Engineer: The target is a bacterial Sel1 repeat family protein: MNETPSPRPLSQAGEEDKTRLLPPAGEERVEKFRATLVGSEPPAGASLALQTLWWEAKGDWQKAHACAQKDEGLTGSIVHAYLHRKEGDLSNARYWYNRAGRPPVEGPFEDEWAALAAELLSA

The starting nanobody, numbered sequentially along its chain, is: EVQLVESGGGLVQPGRSLTLSCAASGSTLRIRVDGWYRQAPGKQRELVAAIAGRYGYYADSVKGRFTISRDNAKNSIYLQMNSLRPEDTALYYCARLELGENPKLYWGQGTQVTVSS

In silico complex, binder last:
């Protein structure tokens, strides 16, 4: 499976990678955000939901969870669900997915992290 | 365990160029962020550049002058430093953040860059 597709010419008719047809800003934004993980602090101006993802990726679950709890909206609920899915508390994860109005997610955690980051960075 | 060994430092005159290399060995994780930090005497270590996927990101003080790259086949990370200035003088460290269940940041021993006439 190709986890890191490269930019390329337009795809064949009937098959579209929305990331490829838009400017690569979405992919670039996620990779730029990921690159900040070598630093000691989240990027200035990052939302609480983005800080949740940042701290989780750094391995500091407690700081991640504290950020998620401070975000009382839908973005707080969806990143909260992600944290509980990753720790294996699937019943609590389902509670937070329901609060976010979304179906529970399955599959690699890294894919969910990247998808959430892309969504939050585009908002 | 990941080990990182920097090389390519030295004494250069202002305005000249230098390429730093970092050879990585040990376990290979697919998702990682590599970077270069530097520390001048009496100062805190600061991020210079980082690379994730194919995208390099830079501190404002080096943007346009430094370029980070990597060669996954050689498990090597590079920092091309152009238009060097005396304020670039520092001990330069390679860093690798391996992401996953237990994320871990690895550091090299550092290579000295001195920019002086």
């Amino acid at each position: 499976m190709n986890e890191t597709p490269s930019p390329r010419p337009l795809s064949q008719a009937g098959e579209e990678d929305k990331t490829r047809l838009l400017p690569p800003a979405g992919e670039e934004r996620v990779e730029k955000f990921r690159a900040t993980l070598v630093g000691s602090e989240p990027p200035a101006g990052a939302s609480l939901a983005l800080q949740t993802l940042w701290w989780e990726a750094k391995g500091d679950w407690q700081k991640a969870h504290a950020c998620a709890q401070k975000d009382e909206g839908l973005t707080g609920s969806i990143v909260h669900a992600y944290l509980h899915r990753k720790e294996g508390d699937l019943s609590n994860a389902r509670y937070w997915y329901n609060r976010a109005g979304r179906p529970p997610v399955e599959g690699p955690f890294e894919d969910e992290w990247a998808a959430l980051a892309a969504e939050l960075l585009s908002a | 365990e990941v080990q990182l060994v920097e090389s390519g430092g030295g004494l250069v005159q202002p305005g000249r160029s230098l390429t730093l290399s970092c050879a990585a060995s040990g376990s290979t994780l697919r998702i990682r962020v590599d970077g270069w930090y530097r520390q001048a005497p009496g100062k805190q270590r600061e991020l210079v550049a980082a690379i994730a996927g194919r995208y390099g990101y830079y501190a404002d003080s080096v943007k346009g002058r430094f370029t980070i790259s990597r060669d996954n086949a050689k498990n090597s990370i590079y920092l091309q430093m152009n238009s060097l200035r005396p304020e670039d003088t520092a001990l330069y460290y390679c860093a690798r953040l391996e992401l996953g269940e237990n994320p871990k940041l690895y550091w090299g021993q550092g290579t000295q860059v001195t920019v002086s006439s």

Analyst: Every structure and binding outcome here is predicted, and none is measured.

Engineer: What does V33M do? This CDR1 valine rests against the target's R34, A35 and V38.

Analyst: The variant ranks lower than the start, so valine stays. It has no reliable pose to inspect, but methionine may be too long for a position so close to the target's helix.

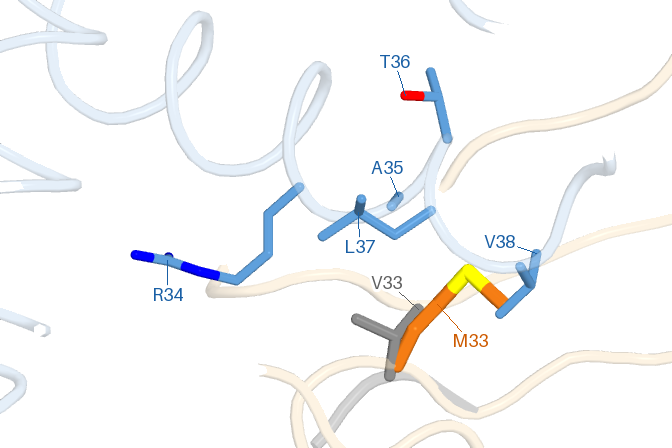
V33M is overlaid on the earlier pose near target R34, A35 and V38, with the old side chain gray, the new one orange and target residues blue. Here and below, any dashes link polar atoms that lie close in one sampled model; some don't hold up in repeat predictions, and the text doesn't count them.

Engineer: How about Y55K with P103V? The CDR2 tyrosine touches target E31, and the CDR3 proline meets target A57, K58 and G59.

Analyst: Together they are predicted to be harmful. The binder's placement is uncertain. Losing either ring could cost packing, but the two effects can't be separated.

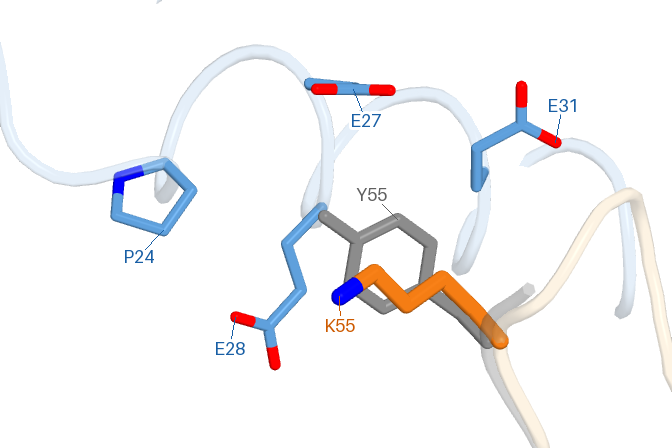
Y55K is overlaid on the earlier pose beside target E27, E28 and E31.

Engineer: And R54G with L97T? R54 in CDR2 has no consistent partner, while L97 in CDR3 lies against target L37.

Analyst: This pair ranks lower, with no dependable pose. The smaller, more polar threonine may cover L37 poorly, though the glycine could also contribute.

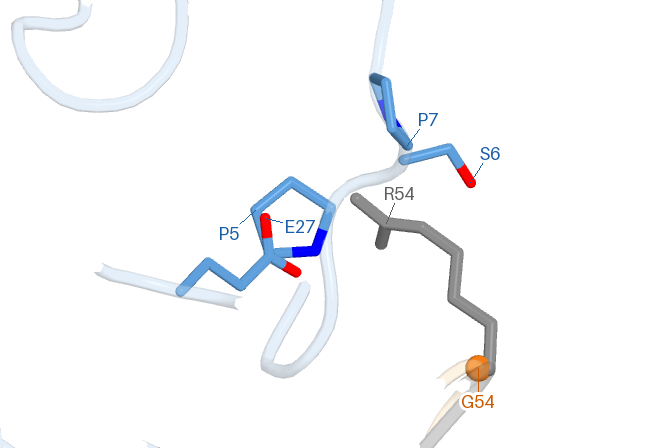
R54G is overlaid on the earlier pose with target P5, S6, P7 and E27.

Engineer: Y57 in CDR2 only grazes target A35. What happens with Y57H?

Analyst: It ranks about level with the start, which remains the running best. A marginal contact may leave little to lose, but the pose is too uncertain to say what histidine does.

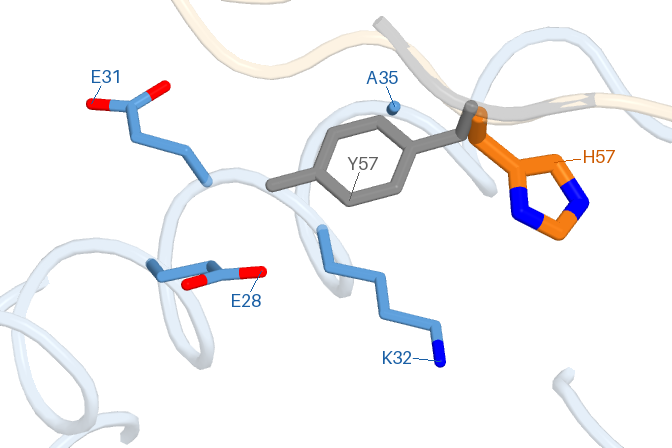
Y57H is overlaid on the earlier pose near target E31, K32 and A35.

Engineer: What about I31V and V33I in CDR1? The binder's I31 touches target E110, and V33 covers target R34, A35 and V38.

Analyst: The pair is predicted to be harmless, but brings no gain and isn't kept. Both positions retain their partners, while the pose shifts and binder P103 leaves target A57. Isoleucine branches near the backbone as valine does, which may be why it is tolerated where methionine isn't.

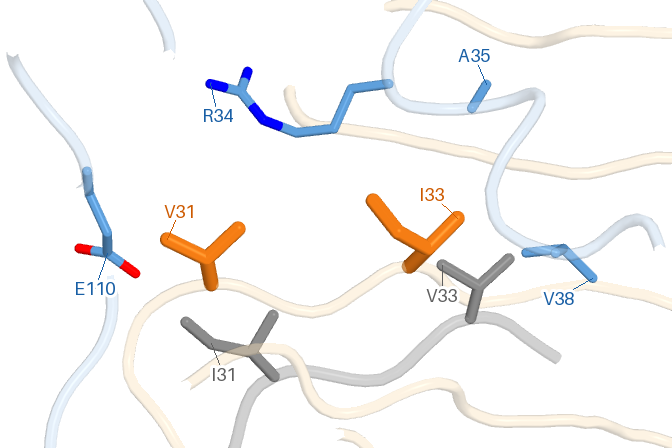
V33I and I31V are shown with target R34, A35, V38 and E110.

Engineer: G53 in CDR2 just brushes target E31. How does G53N fare?

Analyst: It ranks far higher and becomes the running best. Asparagine hydrogen-bonds to target E27 and lies against E31. The pose shifts, with binder L97 gaining target V38 and binder P103 losing target A57. The likely benefit is a polar side chain reaching an acidic stretch of helix that glycine can hardly engage.

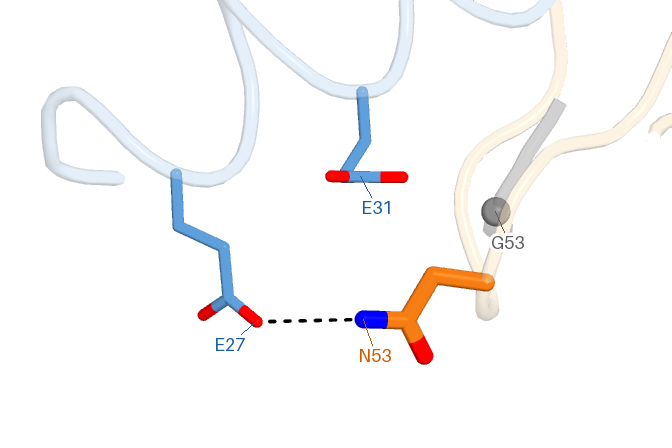
G53N is shown beside target E27 and E31.

Engineer: With N53 in place, the binder's I31 makes only glancing contact with target R34 and E110. What does I31R do?

Analyst: That swap is predicted to be helpful, and it is carried forward. Arginine forms a salt bridge with E110 and lies along R34. The bridge and added packing seem to outweigh having two positive side chains close together.

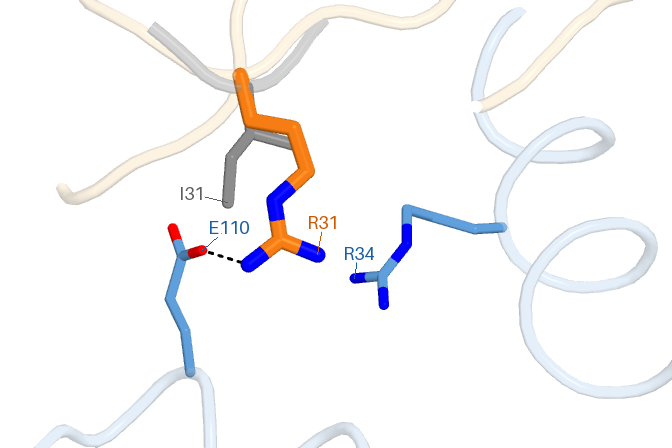
I31R is shown near target R34 and E110, with the old binder overlaid on the new pose.

Engineer: How about Y55H with P103A? Y55 now hydrogen-bonds to target E27 and covers E27, E28 and E31, while P103 touches target K58 and G59.

Analyst: The variant ranks far lower than the running best. Histidine hydrogen-bonds to target E31 and touches E28 and K32, but loses E27. Alanine keeps only K58. Binder N53 and R54 gain hydrogen bonds to E31, yet binder A52 loses that residue, and binder R31 and L99 stop packing against target R34. New hydrogen bonds apparently don't repay the lost packing, though neither swap can be blamed alone.

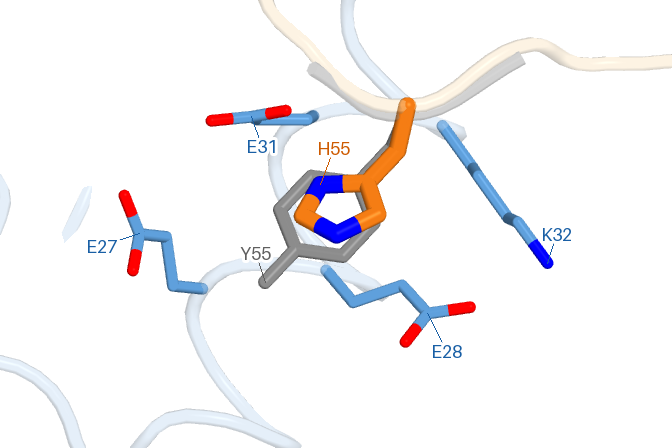
Y55H is shown with target E27, E28, E31 and K32.

Engineer: And P103R alone, replacing the proline that meets target K58 and G59?

Analyst: It is predicted to be harmful. Arginine keeps K58 and hydrogen-bonds to the backbone of target A57, but comes close to the positive target K86. Binder R31 and A52 also lose packing against target R34 and E31, respectively. Repulsion may contribute, and since every variant replacing this proline ranks lower, its rigid shape may matter too.

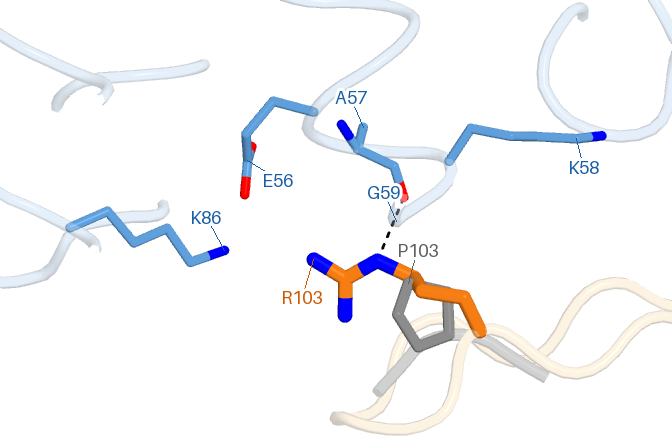
P103R is shown among target A57, K58, G59 and K86.

Engineer: The binder's R31 bridges to target E110 and lies along target R34. What comes of R31Q?

Analyst: The ranking is about unchanged, and arginine stays. Glutamine keeps the R34 contact, shedding both the salt bridge and the like-charge pairing, and framework Y37 gains a hydrogen bond to the backbone of target S40. Those effects may cancel, suggesting that a long polar side chain matters more here than charge.

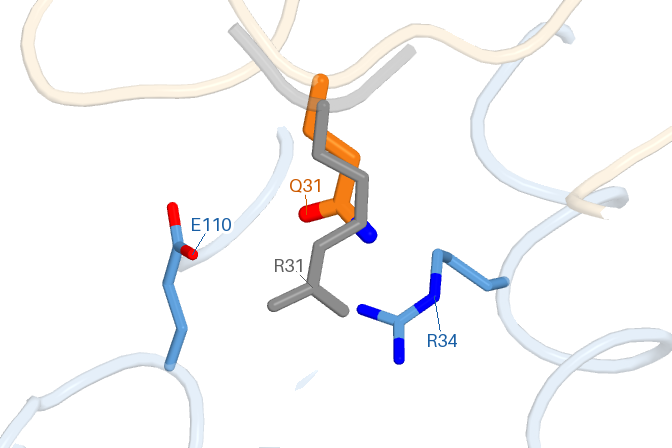
R31Q is shown with target R34 and E110.

Engineer: The binder's R54 now touches target K18. What about R54G by itself?

Analyst: It is predicted to be harmless, though it isn't adopted. Glycine has no lasting contact, and binder A52 loses target E31, while binder Y37 gains target G39 and the S40 backbone. The K18 contact looks dispensable. This also points toward L97T as the trouble in the earlier pair, although the surrounding design differs.

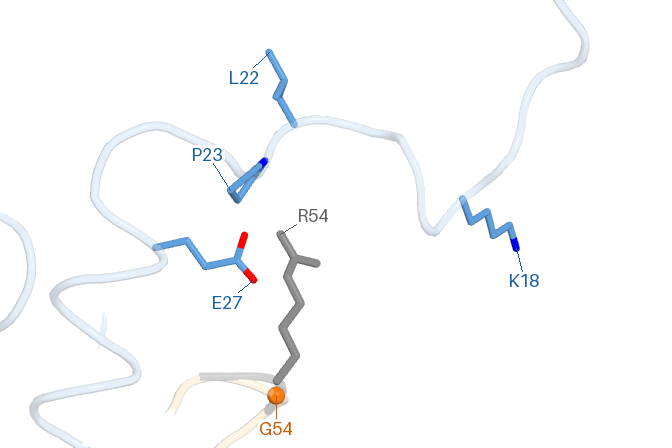
R54G is shown with target K18, L22, P23 and E27.

Engineer: G100 in CDR3 skims target K86. How does G100Y do?

Analyst: This one ranks lower. Tyrosine only grazes target E110, while binder R31 loses both its E110 salt bridge and its packing against target R34. The bulky ring seems to disturb a neighbor while adding little itself.

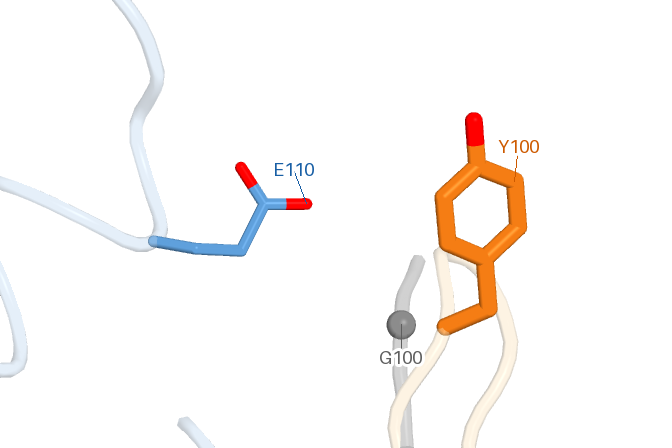
G100Y is shown near target E110.

Engineer: A52 in CDR2 sits against target E31, R34 and A35. What does A52N do?

Analyst: The swap is predicted to be very harmful. Asparagine hydrogen-bonds to E31's side chain and backbone and still touches R34 and A35, but the pose shifts. Binder V33 loses target R34, and binder N53 loses target E31, even as framework Y37 and L47 gain contacts around target G39. Asparagine is probably too large for this snug spot.

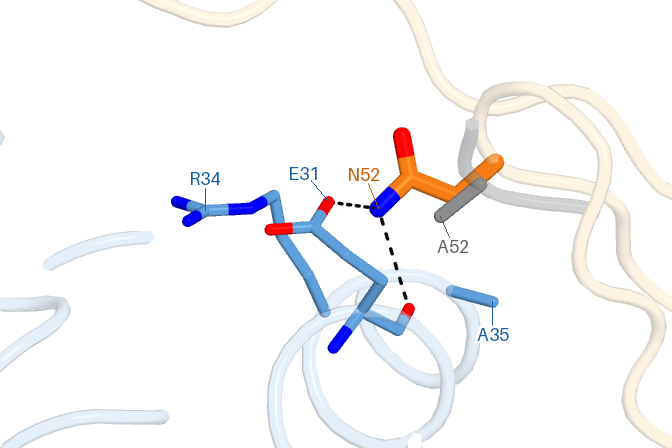
A52N is shown against target E31, R34 and A35.

Engineer: Back at the binder glycine that skims target K86, what about G100R?

Analyst: It ranks lower than the running best. Arginine finds no stable partner. Binder Y37 gains the target's S40 backbone, but binder A52 loses target E31, and binder R31 again loses its E110 bridge and R34 packing. Two chemically different large residues cause similar losses, so position 100 may need glycine's small size or flexibility.

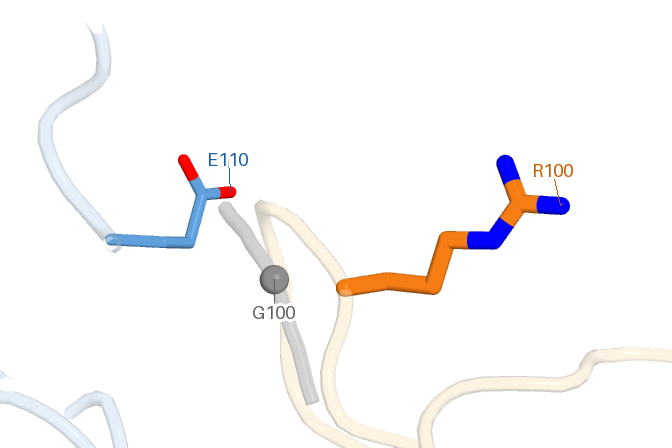
G100R is shown near target E110.

Engineer: How about R32Y with A52S? R32 in CDR1 has no regular target contact, and A52 touches target E31, R34 and A35.

Analyst: The variant ranks higher, and both swaps join the running best. Serine keeps all of alanine's partners and adds a hydrogen bond to E31, while binder Y37 gains target G39 and the S40 backbone. Serine plausibly supplies a polar group without asparagine's bulk. The new tyrosine makes no consistent contact, but an indirect effect is possible, so the credit belongs to the pair.

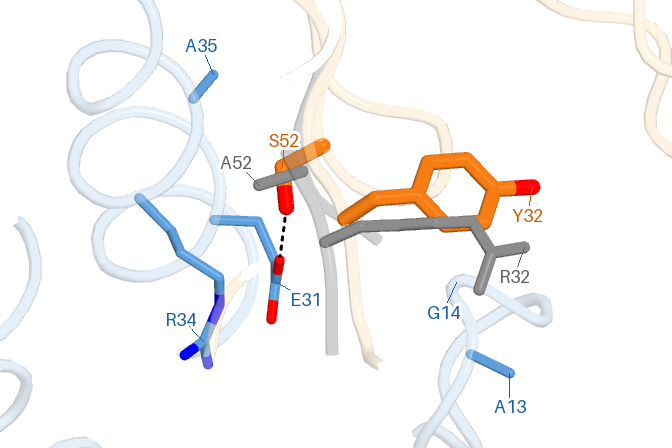
A52S and R32Y are shown with target A13, G14, E31, R34 and A35.

Engineer: In this design, binder N53 rests against target E31, and binder R54 forms a salt bridge with target E27. What happens with N53R and R54N?

Analyst: They rank about the same and aren't kept. R53 holds E31 and takes over the E27 bridge, while N54 has no persistent partner. It appears that either position can supply the positive charge.

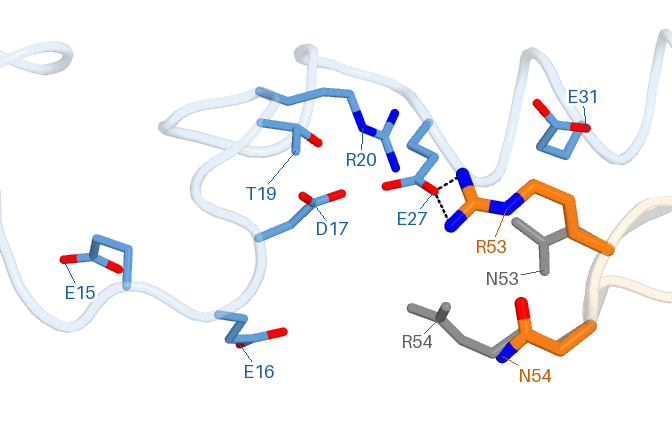
N53R and R54N are shown with target residues including D17, E27 and E31.

Engineer: And N53K alone, replacing the asparagine against target E31?

Analyst: It is predicted to be harmless, with no clear gain, so asparagine stays. Lysine keeps the E31 packing and forms salt bridges with target E27 and E31. The contacts don't explain why that brings no improvement, though exposed salt bridges often barely repay the cost of displacing water.

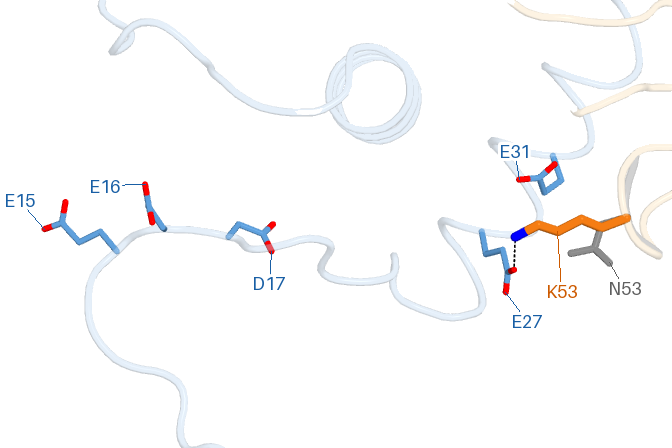
N53K is shown with target residues including D17, E27 and E31.

Engineer: Which design is best overall?

Analyst: The one carrying I31R, R32Y, A52S and G53N, which ranks far higher than the start and has a confidently predicted interface: EVQLVESGGGLVQPGRSLTLSCAASGSTLRRYVDGWYRQAPGKQRELVAAISNRYGYYADSVKGRFTISRDNAKNSIYLQMNSLRPEDTALYYCARLELGENPKLYWGQGTQVTVSS

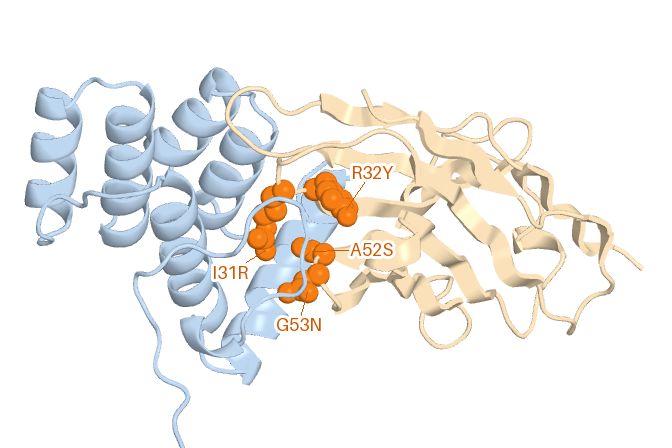
The whole final complex is shown with the target pale blue, the binder pale orange and the side chains changed by I31R, R32Y, A52S and G53N as orange spheres.

Engineer: So what does this target want from a binder?

Analyst: The predictions favor nonpolar cover for the target's helix from R34 to V38, supplied by binder V33, L47, A50, L97 and L99. Beside these, framework Y37 hydrogen-bonds to the backbone of target V38 and S40, and binder P103 meets target K58 and G59.

Against the target's acidic E27, E28 and E31, they favor a polar CDR2. That means a small residue such as serine at 52, tyrosine retained at 55, and a side chain at 53 that reaches the glutamates, with asparagine doing as well as lysine. Binder position 31 suits a long polar residue, arginine or glutamine, lying along target R34.

They disfavor methionine at binder position 33, asparagine at 52, bulk at 100 and arginine at 103. Added hydrogen bonds appear to pay only when the surrounding packing largely survives.